A binder for this site has to cover exposed hydrophobic side chains while living with the carboxylates scattered around them. Leucines and valines are readily stripped of water, but aspartates and glutamates are costly to bury unless something replaces their hydration. The target is a peptidase C39 family protein from Chloroflexota, possibly a single domain of it, and the binder is a 93-residue minibinder. All structures here are models, so every effect on binding is a prediction drawn from them, not a measurement.

Target sequence: MPTWLPVPHLKQLADGYCLPACVQMVLAFWGIKQGQTEIARQLQTIPGAGTPGSRLRLLASSTLNVTYQEAELVDLQAALAAGVPPIVLVHTAELPYWQMSFAHAVVLVGLDAETAVLHDPAWDTAAVRVPLSDFLLAWDEMVNLCALIQKK

Starting design: DDDDAPRSVTVRIDVDGVSAEAEQRLRRTRRAPRAVELIEARDDDGEVTLIVLARLNRRDRTVDVNVILIRGGEFRSYRKTSEYDPDNRVEVR

Computed backbone of the complex, before any changes:
Amino acid sequence: MPTWLPVPHLKQLADGYCLPACVQMVLAFWGIKQGQTEIARQLQTIPGAGTPGSRLRLLASSTLNVTYQEAELVDLQAALAAGVPPIVLVHTAELPYWQMSFAHAVVLVGLDAETAVLHDPAWDTAAVRVPLSDFLLAWDEMVNLCALIQKK
Amino acid sequence: DDDDAPRSVTVRIDVDGVSAEAEQRLRRTRRAPRAVELIEARDDDGEVTLIVLARLNRRDRTVDVNVILIRGGEFRSYRKTSEYDPDNRVEVR
């Protein structure tokens, strides 16, 4: 069974807001209430076009640690085991529940040998389960990029 | 062009008391050809899972293999980078 973190699911406000929505979910997990529009301003999100993942580093402050880098599956498992929900970049072409093909961001909330459990900000339904192999291909298409946000 | 690149790789695994062998058919993706396969295996204490990731590095003409052993909820990674092999074999120990 996957290790699950109780991350609140929050839907993106508009196309191009997947990354601000993922940040909002993770901040809410840490007890930090911040609106998606303000997060999008901090990330310099272009409505409809999205946000480069490297802009996540702009969220670092005296109260937040932020890393954004290439990672491996063992790093994702370690983050979840430490109670830190990763934000991962995925290409939806490899995800079985998507009909469209584009670069996207999701929150990884659970992981085991067979399954990755995702909070996808484009979906109303929390905890989308995907085969781990599909997730790994989707993540690899985005160069295994992963962000970790933690309260200091 | 990549006409001498392998289309499959046989990965022989012998890590931390677990032995397995898998043929990885490298699928074309938007980036380099790669494969992911989940293998159920056993050790002395019961069932374990191996995840075998293989990808080509066309610039270096190598195959990068990452074997992840999942045992008791722990994940361990064993990596090997090998030059293209005439027999398309990679050993991970």

The binder lays a β-sheet across the target's helical residues L73, V74, Q77, L136 and L137 and the nearby L111 and A113. At one side, a binder loop carrying T29, R30 and R31 meets the target's D140 and E141. Elsewhere on the rim, binder R79 pairs with target E72, and binder E40 lies near target E114. Each mutant is compared with the working design, the best one up to that point.

With I68->T, in the binder's fifth strand, predicted affinity increases. Isoleucine and threonine both rest against the target's L73, so the contact survives with a smaller, more polar side chain that is still β-branched and suited to a strand. Elsewhere, binder R30 gains a salt bridge to target E141, and binder S77 a hydrogen bond to target E72. The smaller residue may let the sheet settle a little differently. This mutant becomes the working design.

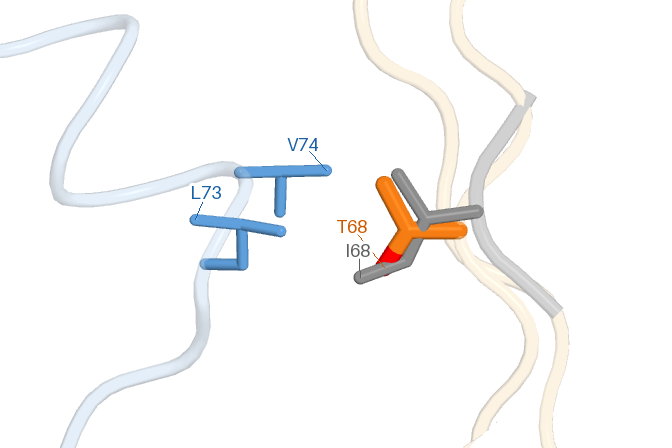
I68->T beside target L73 and V74, with the old side chain in gray, the new one in orange and target residues in blue. Dashes in these pictures mark polar contacts in a single prediction; the discussion ignores those that don't recur across predictions.

The loop mutation T29->K leaves predicted affinity essentially unchanged. Threonine hydrogen-bonds to the target's E141, whereas lysine gives that up and forms a salt bridge with target E94. Binder R27 loses its own salt bridge to E94, so the new pairing appears to replace an existing one. T29 stays.

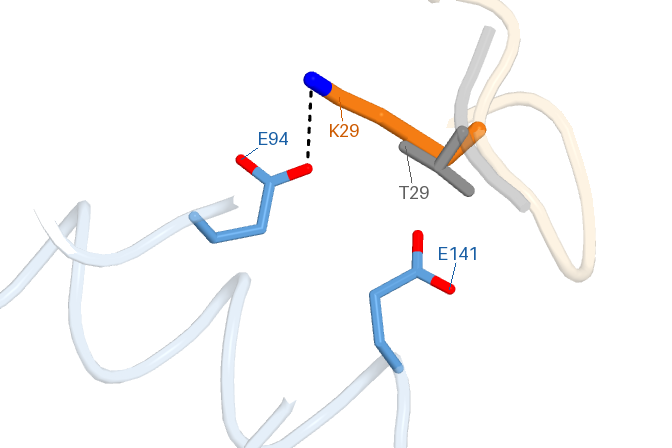
T29->K with target E94 and E141.

N57->D, in the fourth strand, is predicted to bind about as well as the working design. Neither the amide nor the carboxylate makes a lasting contact with the target, and the added negative charge is presumably too remote to matter. The mutation is not kept.

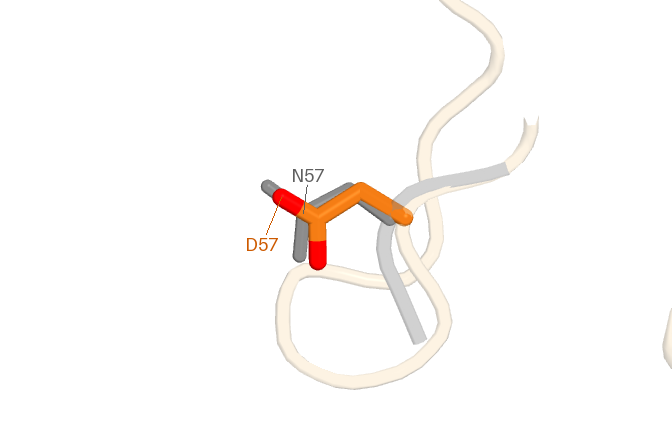
N57->D, with no target residue near enough to be drawn.

For T68->K, predicted affinity decreases sharply. Threonine sits against the target's L73, but the lysine mutant has no reliable modelled placement, so there are no new contacts to read. A position that accepts isoleucine and threonine probably has little room for a long side chain, and a leucine neighbor cannot compensate a charge. The working design keeps T68.

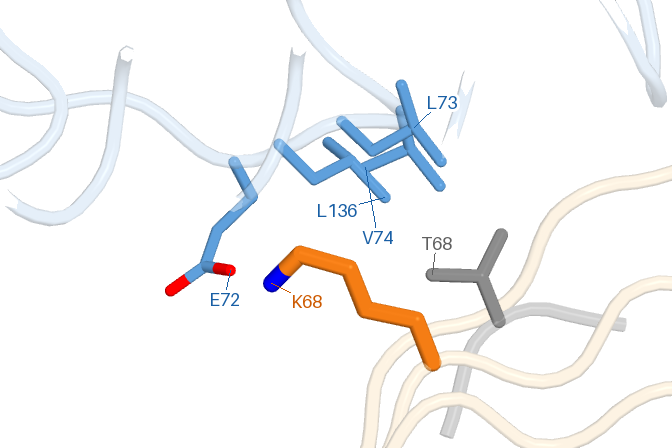
T68->K with target E72, L73, V74 and L136.

E40->Y, in the third strand, is predicted to bind more weakly. The binder's glutamate lies close to the target's E114, and one might expect relief from removing that like-charge pair. Tyrosine, however, only grazes E114 and finds nothing else to lie against. The contacts do not explain the decrease, and E40 is retained.

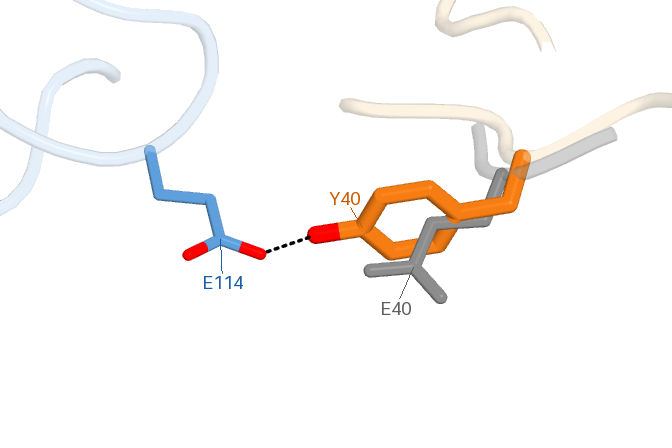
E40->Y with target E114.

Predicted affinity holds steady with R76->H, in the sixth strand. Arginine and histidine each just brush the target's V74, so little is at stake locally. The backbone hydrogen bond from binder R30 to target E141 disappears, at no evident cost. The working design stays as it is.

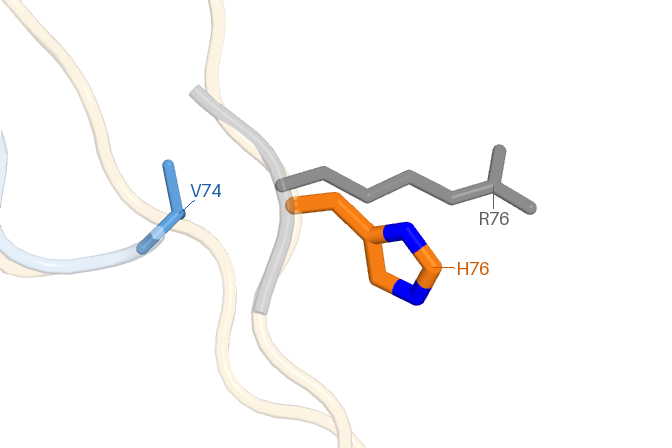
R76->H with target V74.

R30->S makes no appreciable difference to predicted affinity, although several contacts go. The arginine lies against the target's H91 and E141 and forms a salt bridge with E141, while serine preserves only the backbone hydrogen bond to that glutamate. Binder R31 also loses its salt bridge and hydrogen bond to target D140. These interactions may be worth little on balance, since charged groups at a rim are already well served by water. R30 remains.

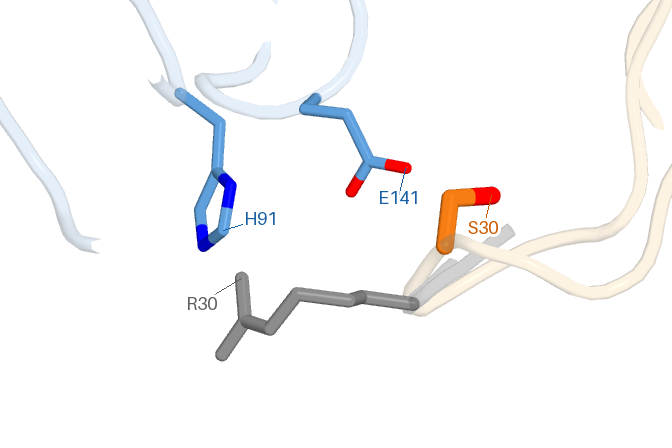
R30->S with target H91 and E141.

With S77->N, the binder is predicted to bind more weakly. Both residues at this sixth-strand position hydrogen-bond to the target's E72 and press against its V74. Binder R30 loses its backbone hydrogen bond to target E141, but that also happens in R76->H without a penalty. The contacts give no clear cause, though asparagine is bulkier and generally less comfortable in a strand. Serine is kept.

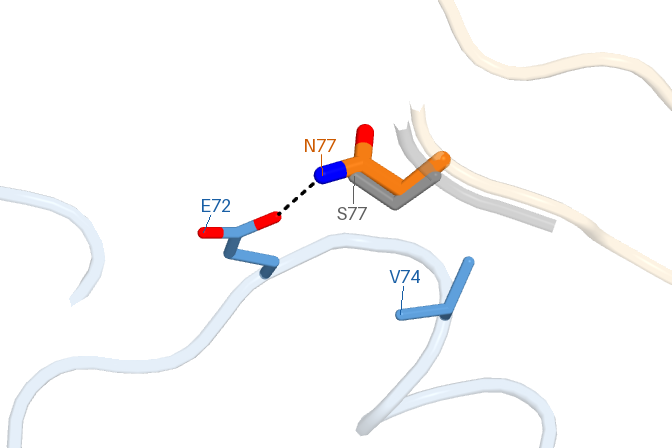
S77->N with target E72 and V74.

The R79->M mutant, further along that strand, has much the same predicted affinity as the working design. Arginine lies along the target's E72 and forms a salt bridge with it, whereas methionine hardly reaches it. The binder's S77 hydrogen bond to E72 and its R30 salt bridge to target E141 are lost too. Both appeared with I68->T, so they now look like doubtful explanations for that gain. R79 stays in place.

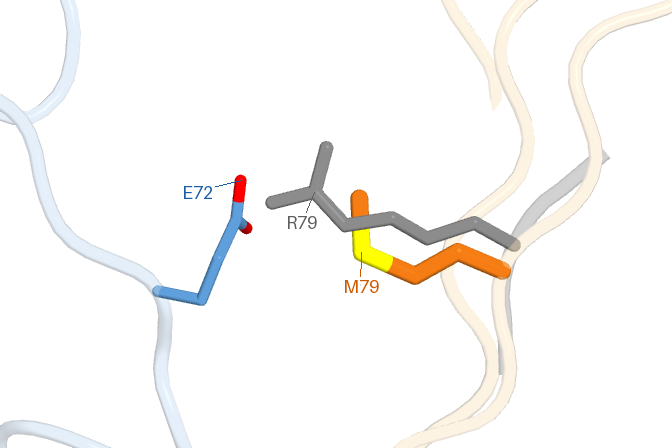
R79->M with target E72.

F75->W, also in the sixth strand, is predicted to bind more tightly. Phenylalanine contacts the target's L73, V74, Q77 and L111. Tryptophan keeps L73, Q77 and L111, lets go of V74 and extends to D112. The broader indole probably covers more of this patch between the target's helix and strand, and it suits a surface that mixes leucines with polar groups. W75 joins T68 in the working design.

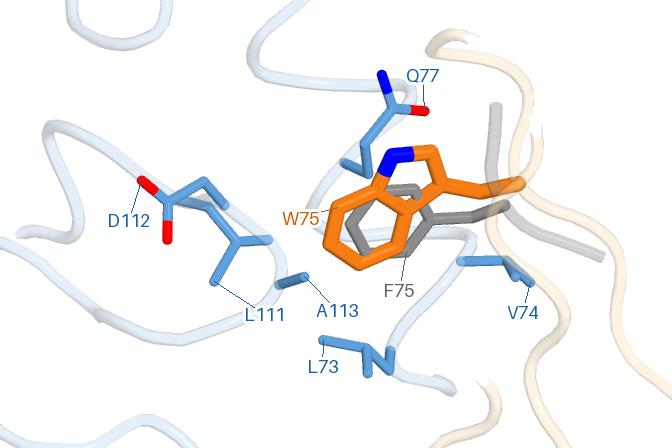
F75->W with target L73, V74, Q77, L111, D112 and A113.

Reversing a charge with R76->E has no real effect on predicted affinity. Glutamate, like arginine, makes only glancing contact with the target's V74. Neighboring side chains in a strand point to opposite faces, so with W75 and S77 directed at the target, residue 76 presumably faces mostly away. The mutation is set aside.

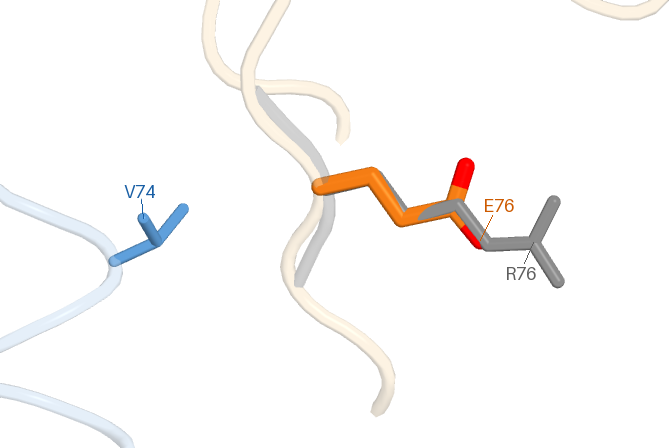
R76->E with target V74.

R76->K is likewise predicted to bind about as tightly as the working design. Lysine preserves the positive charge and the marginal contact with target V74. Taken with histidine and glutamate, it suggests that the target is largely indifferent to the charge here. Arginine remains.

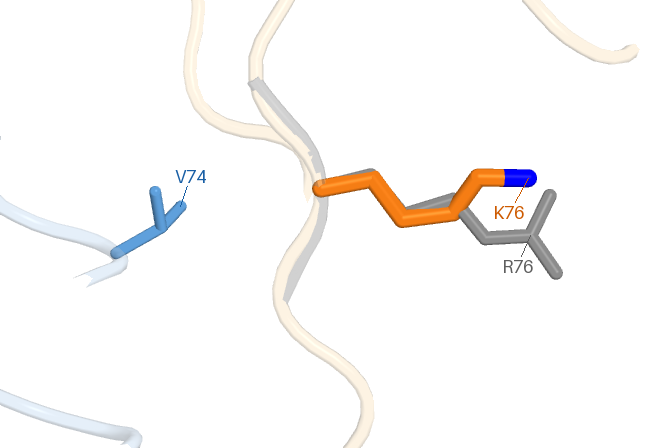
R76->K with target V74.

When the loop carries R31->P, predicted affinity decreases. Arginine forms a salt bridge with the target's D140, hydrogen-bonds to the backbone of that residue, and engages target E141 through packing and a backbone hydrogen bond. Proline scarcely contacts either, and binder R30 comes away from target H91. Because R30->S loses the R31 links to D140 without a penalty, the likelier cause is the lost hold on E141 or a reshaped loop: proline has no backbone NH and restricts the chain. R31 is retained.

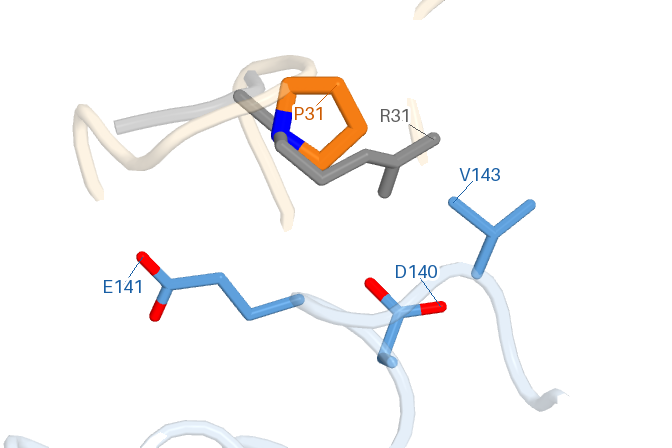
R31->P with target D140, E141 and V143.

W75->I is predicted to bind far more weakly. Isoleucine still contacts the target's L73 and Q77 and picks up V74, but it falls short of L111 and D112. The rest of the sheet adjusts: binder I51 gains contact with target L136, L53 with D140, and G73 a backbone hydrogen bond to Q77. Meanwhile binder R34, V36 and T49 lose their packing against target D140, L136 and A113, respectively. Hydrophobicity alone seems insufficient without the reach of an aromatic ring, and W75 stays.

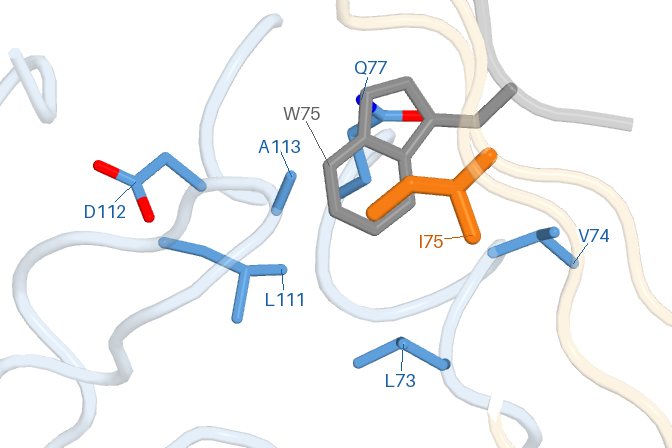
W75->I with target L73, V74, Q77, L111, D112 and A113.

Predicted affinity also decreases steeply for W75->V. Tryptophan spans the target from L73 to D112, whereas the valine mutant cannot be placed on it with any confidence. Valine is shorter still than isoleucine, so the result fits the inference that this position needs a large, flat side chain to anchor the sheet. The working design is unchanged.

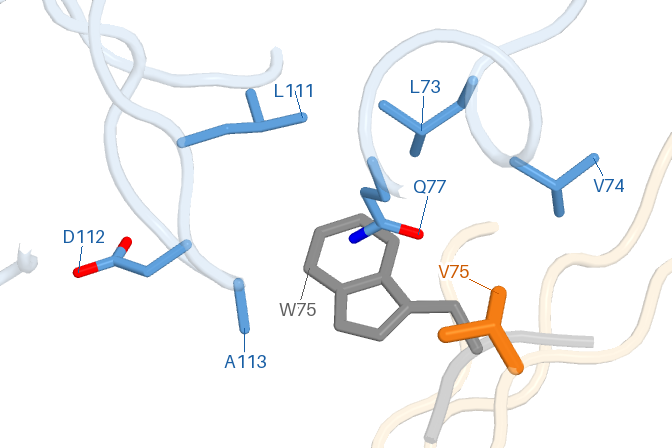
W75->V with target L73, V74, Q77, L111, D112 and A113.

With R34->A, in the third strand, predicted affinity increases. Arginine lies across the target's L137 and D140 and forms a salt bridge with D140. Alanine merely skims L137, and binder L53 now packs against D140. Since binder R31 and R55 also pair with that aspartate, R34 may be redundant, and removing it could ease crowding among positive charges. The new L53 contact is not sufficient by itself, as it also appears in W75->I. A34 is carried into the working design.

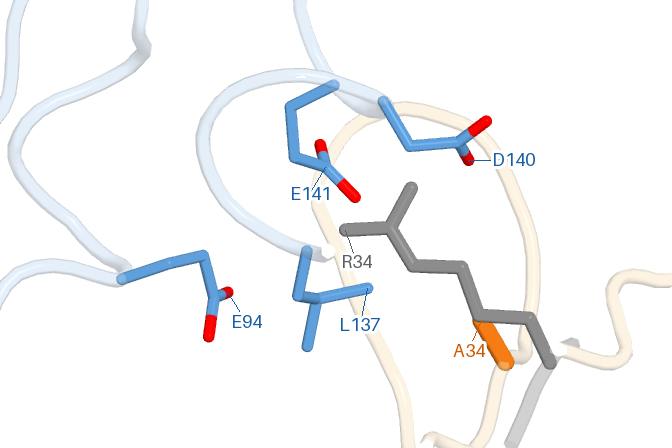
R34->A with target E94, L137, D140 and E141.

The loop mutation D44->G produces a large decrease in predicted affinity. The aspartate has no persistent contact with the target, and the glycine mutant yields no dependable complex, so contacts cannot account for the result. One possibility is that aspartate steadies the turn between the third and fourth strands and glycine loosens it. D44 is kept.

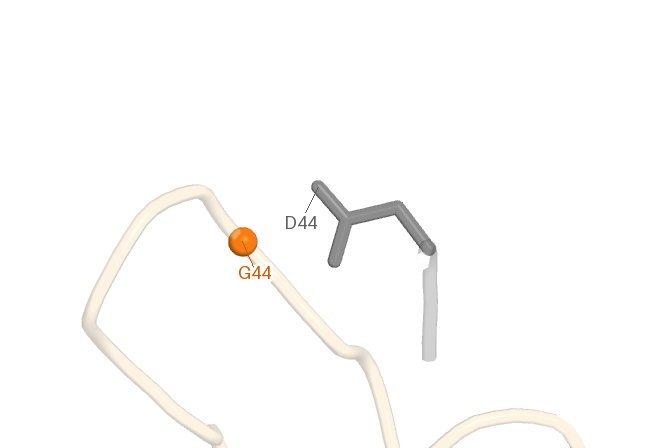
D44->G laid onto the pose of the earlier design, with no target residue near enough to be drawn.

N66->R, in the fifth strand, is predicted to bind much more weakly. Asparagine lies at the edge of contact with the target's E72, which might seem to invite a salt bridge, but the arginine mutant has no trustworthy modelled position on the target. Its long side chain may not fit so near T68, where lysine fares similarly. N66 stays.

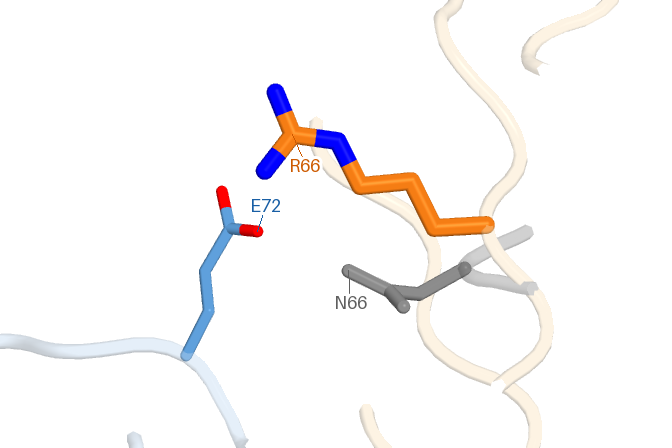
N66->R laid onto the pose of the earlier design, with target E72.

The best design overall combines I68->T, F75->W and R34->A. It is predicted to bind far more tightly than the starting design, and its interface is modelled with confidence.

Final design: DDDDAPRSVTVRIDVDGVSAEAEQRLRRTRRAPAAVELIEARDDDGEVTLIVLARLNRRDRTVDVNVTLIRGGEWRSYRKTSEYDPDNRVEVR

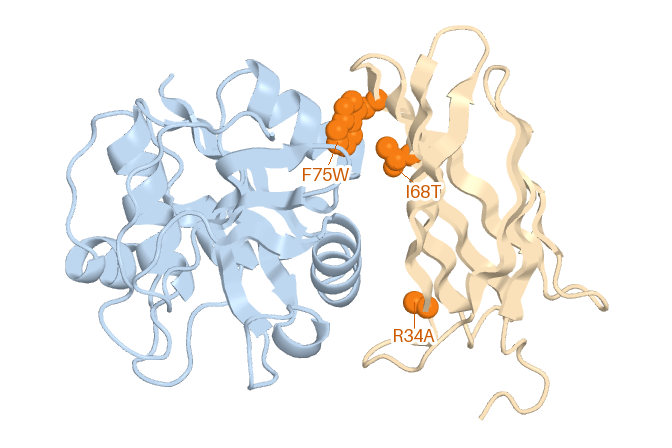
The whole final complex, with the target in pale blue, the binder in pale orange and the side chains that differ from the start as orange spheres.

What the predictions favor against this target is a closely fitted sheet with a large aromatic anchor. At binder position 75, over the target's L73, Q77, L111 and D112, tryptophan does best, phenylalanine comes next, and branched aliphatics do poorly. Nearby, compact side chains are preferred: threonine at 68 against target L73, and serine at 77 against target V74 and E72. Binder V36, I51, T49 and I70 extend the packing over target L137, L132 and A113, although none is varied here.

On the acidic rim, the predictions favor a loop that keeps R31 against the target's D140 and E141, with binder R55 also pairing with both and a small residue at 34. Individual salt bridges are a poor guide, since those from binder R30 and R79 can go with little predicted effect, and the design improves without the one from R34. Positions 57 and 76 accept the polar and charged replacements tried. The changes to avoid are long cationic side chains at 66 and 68, proline at 31, asparagine at 77, tyrosine at 40, and glycine at 44, even though that last position makes no lasting contact with the target.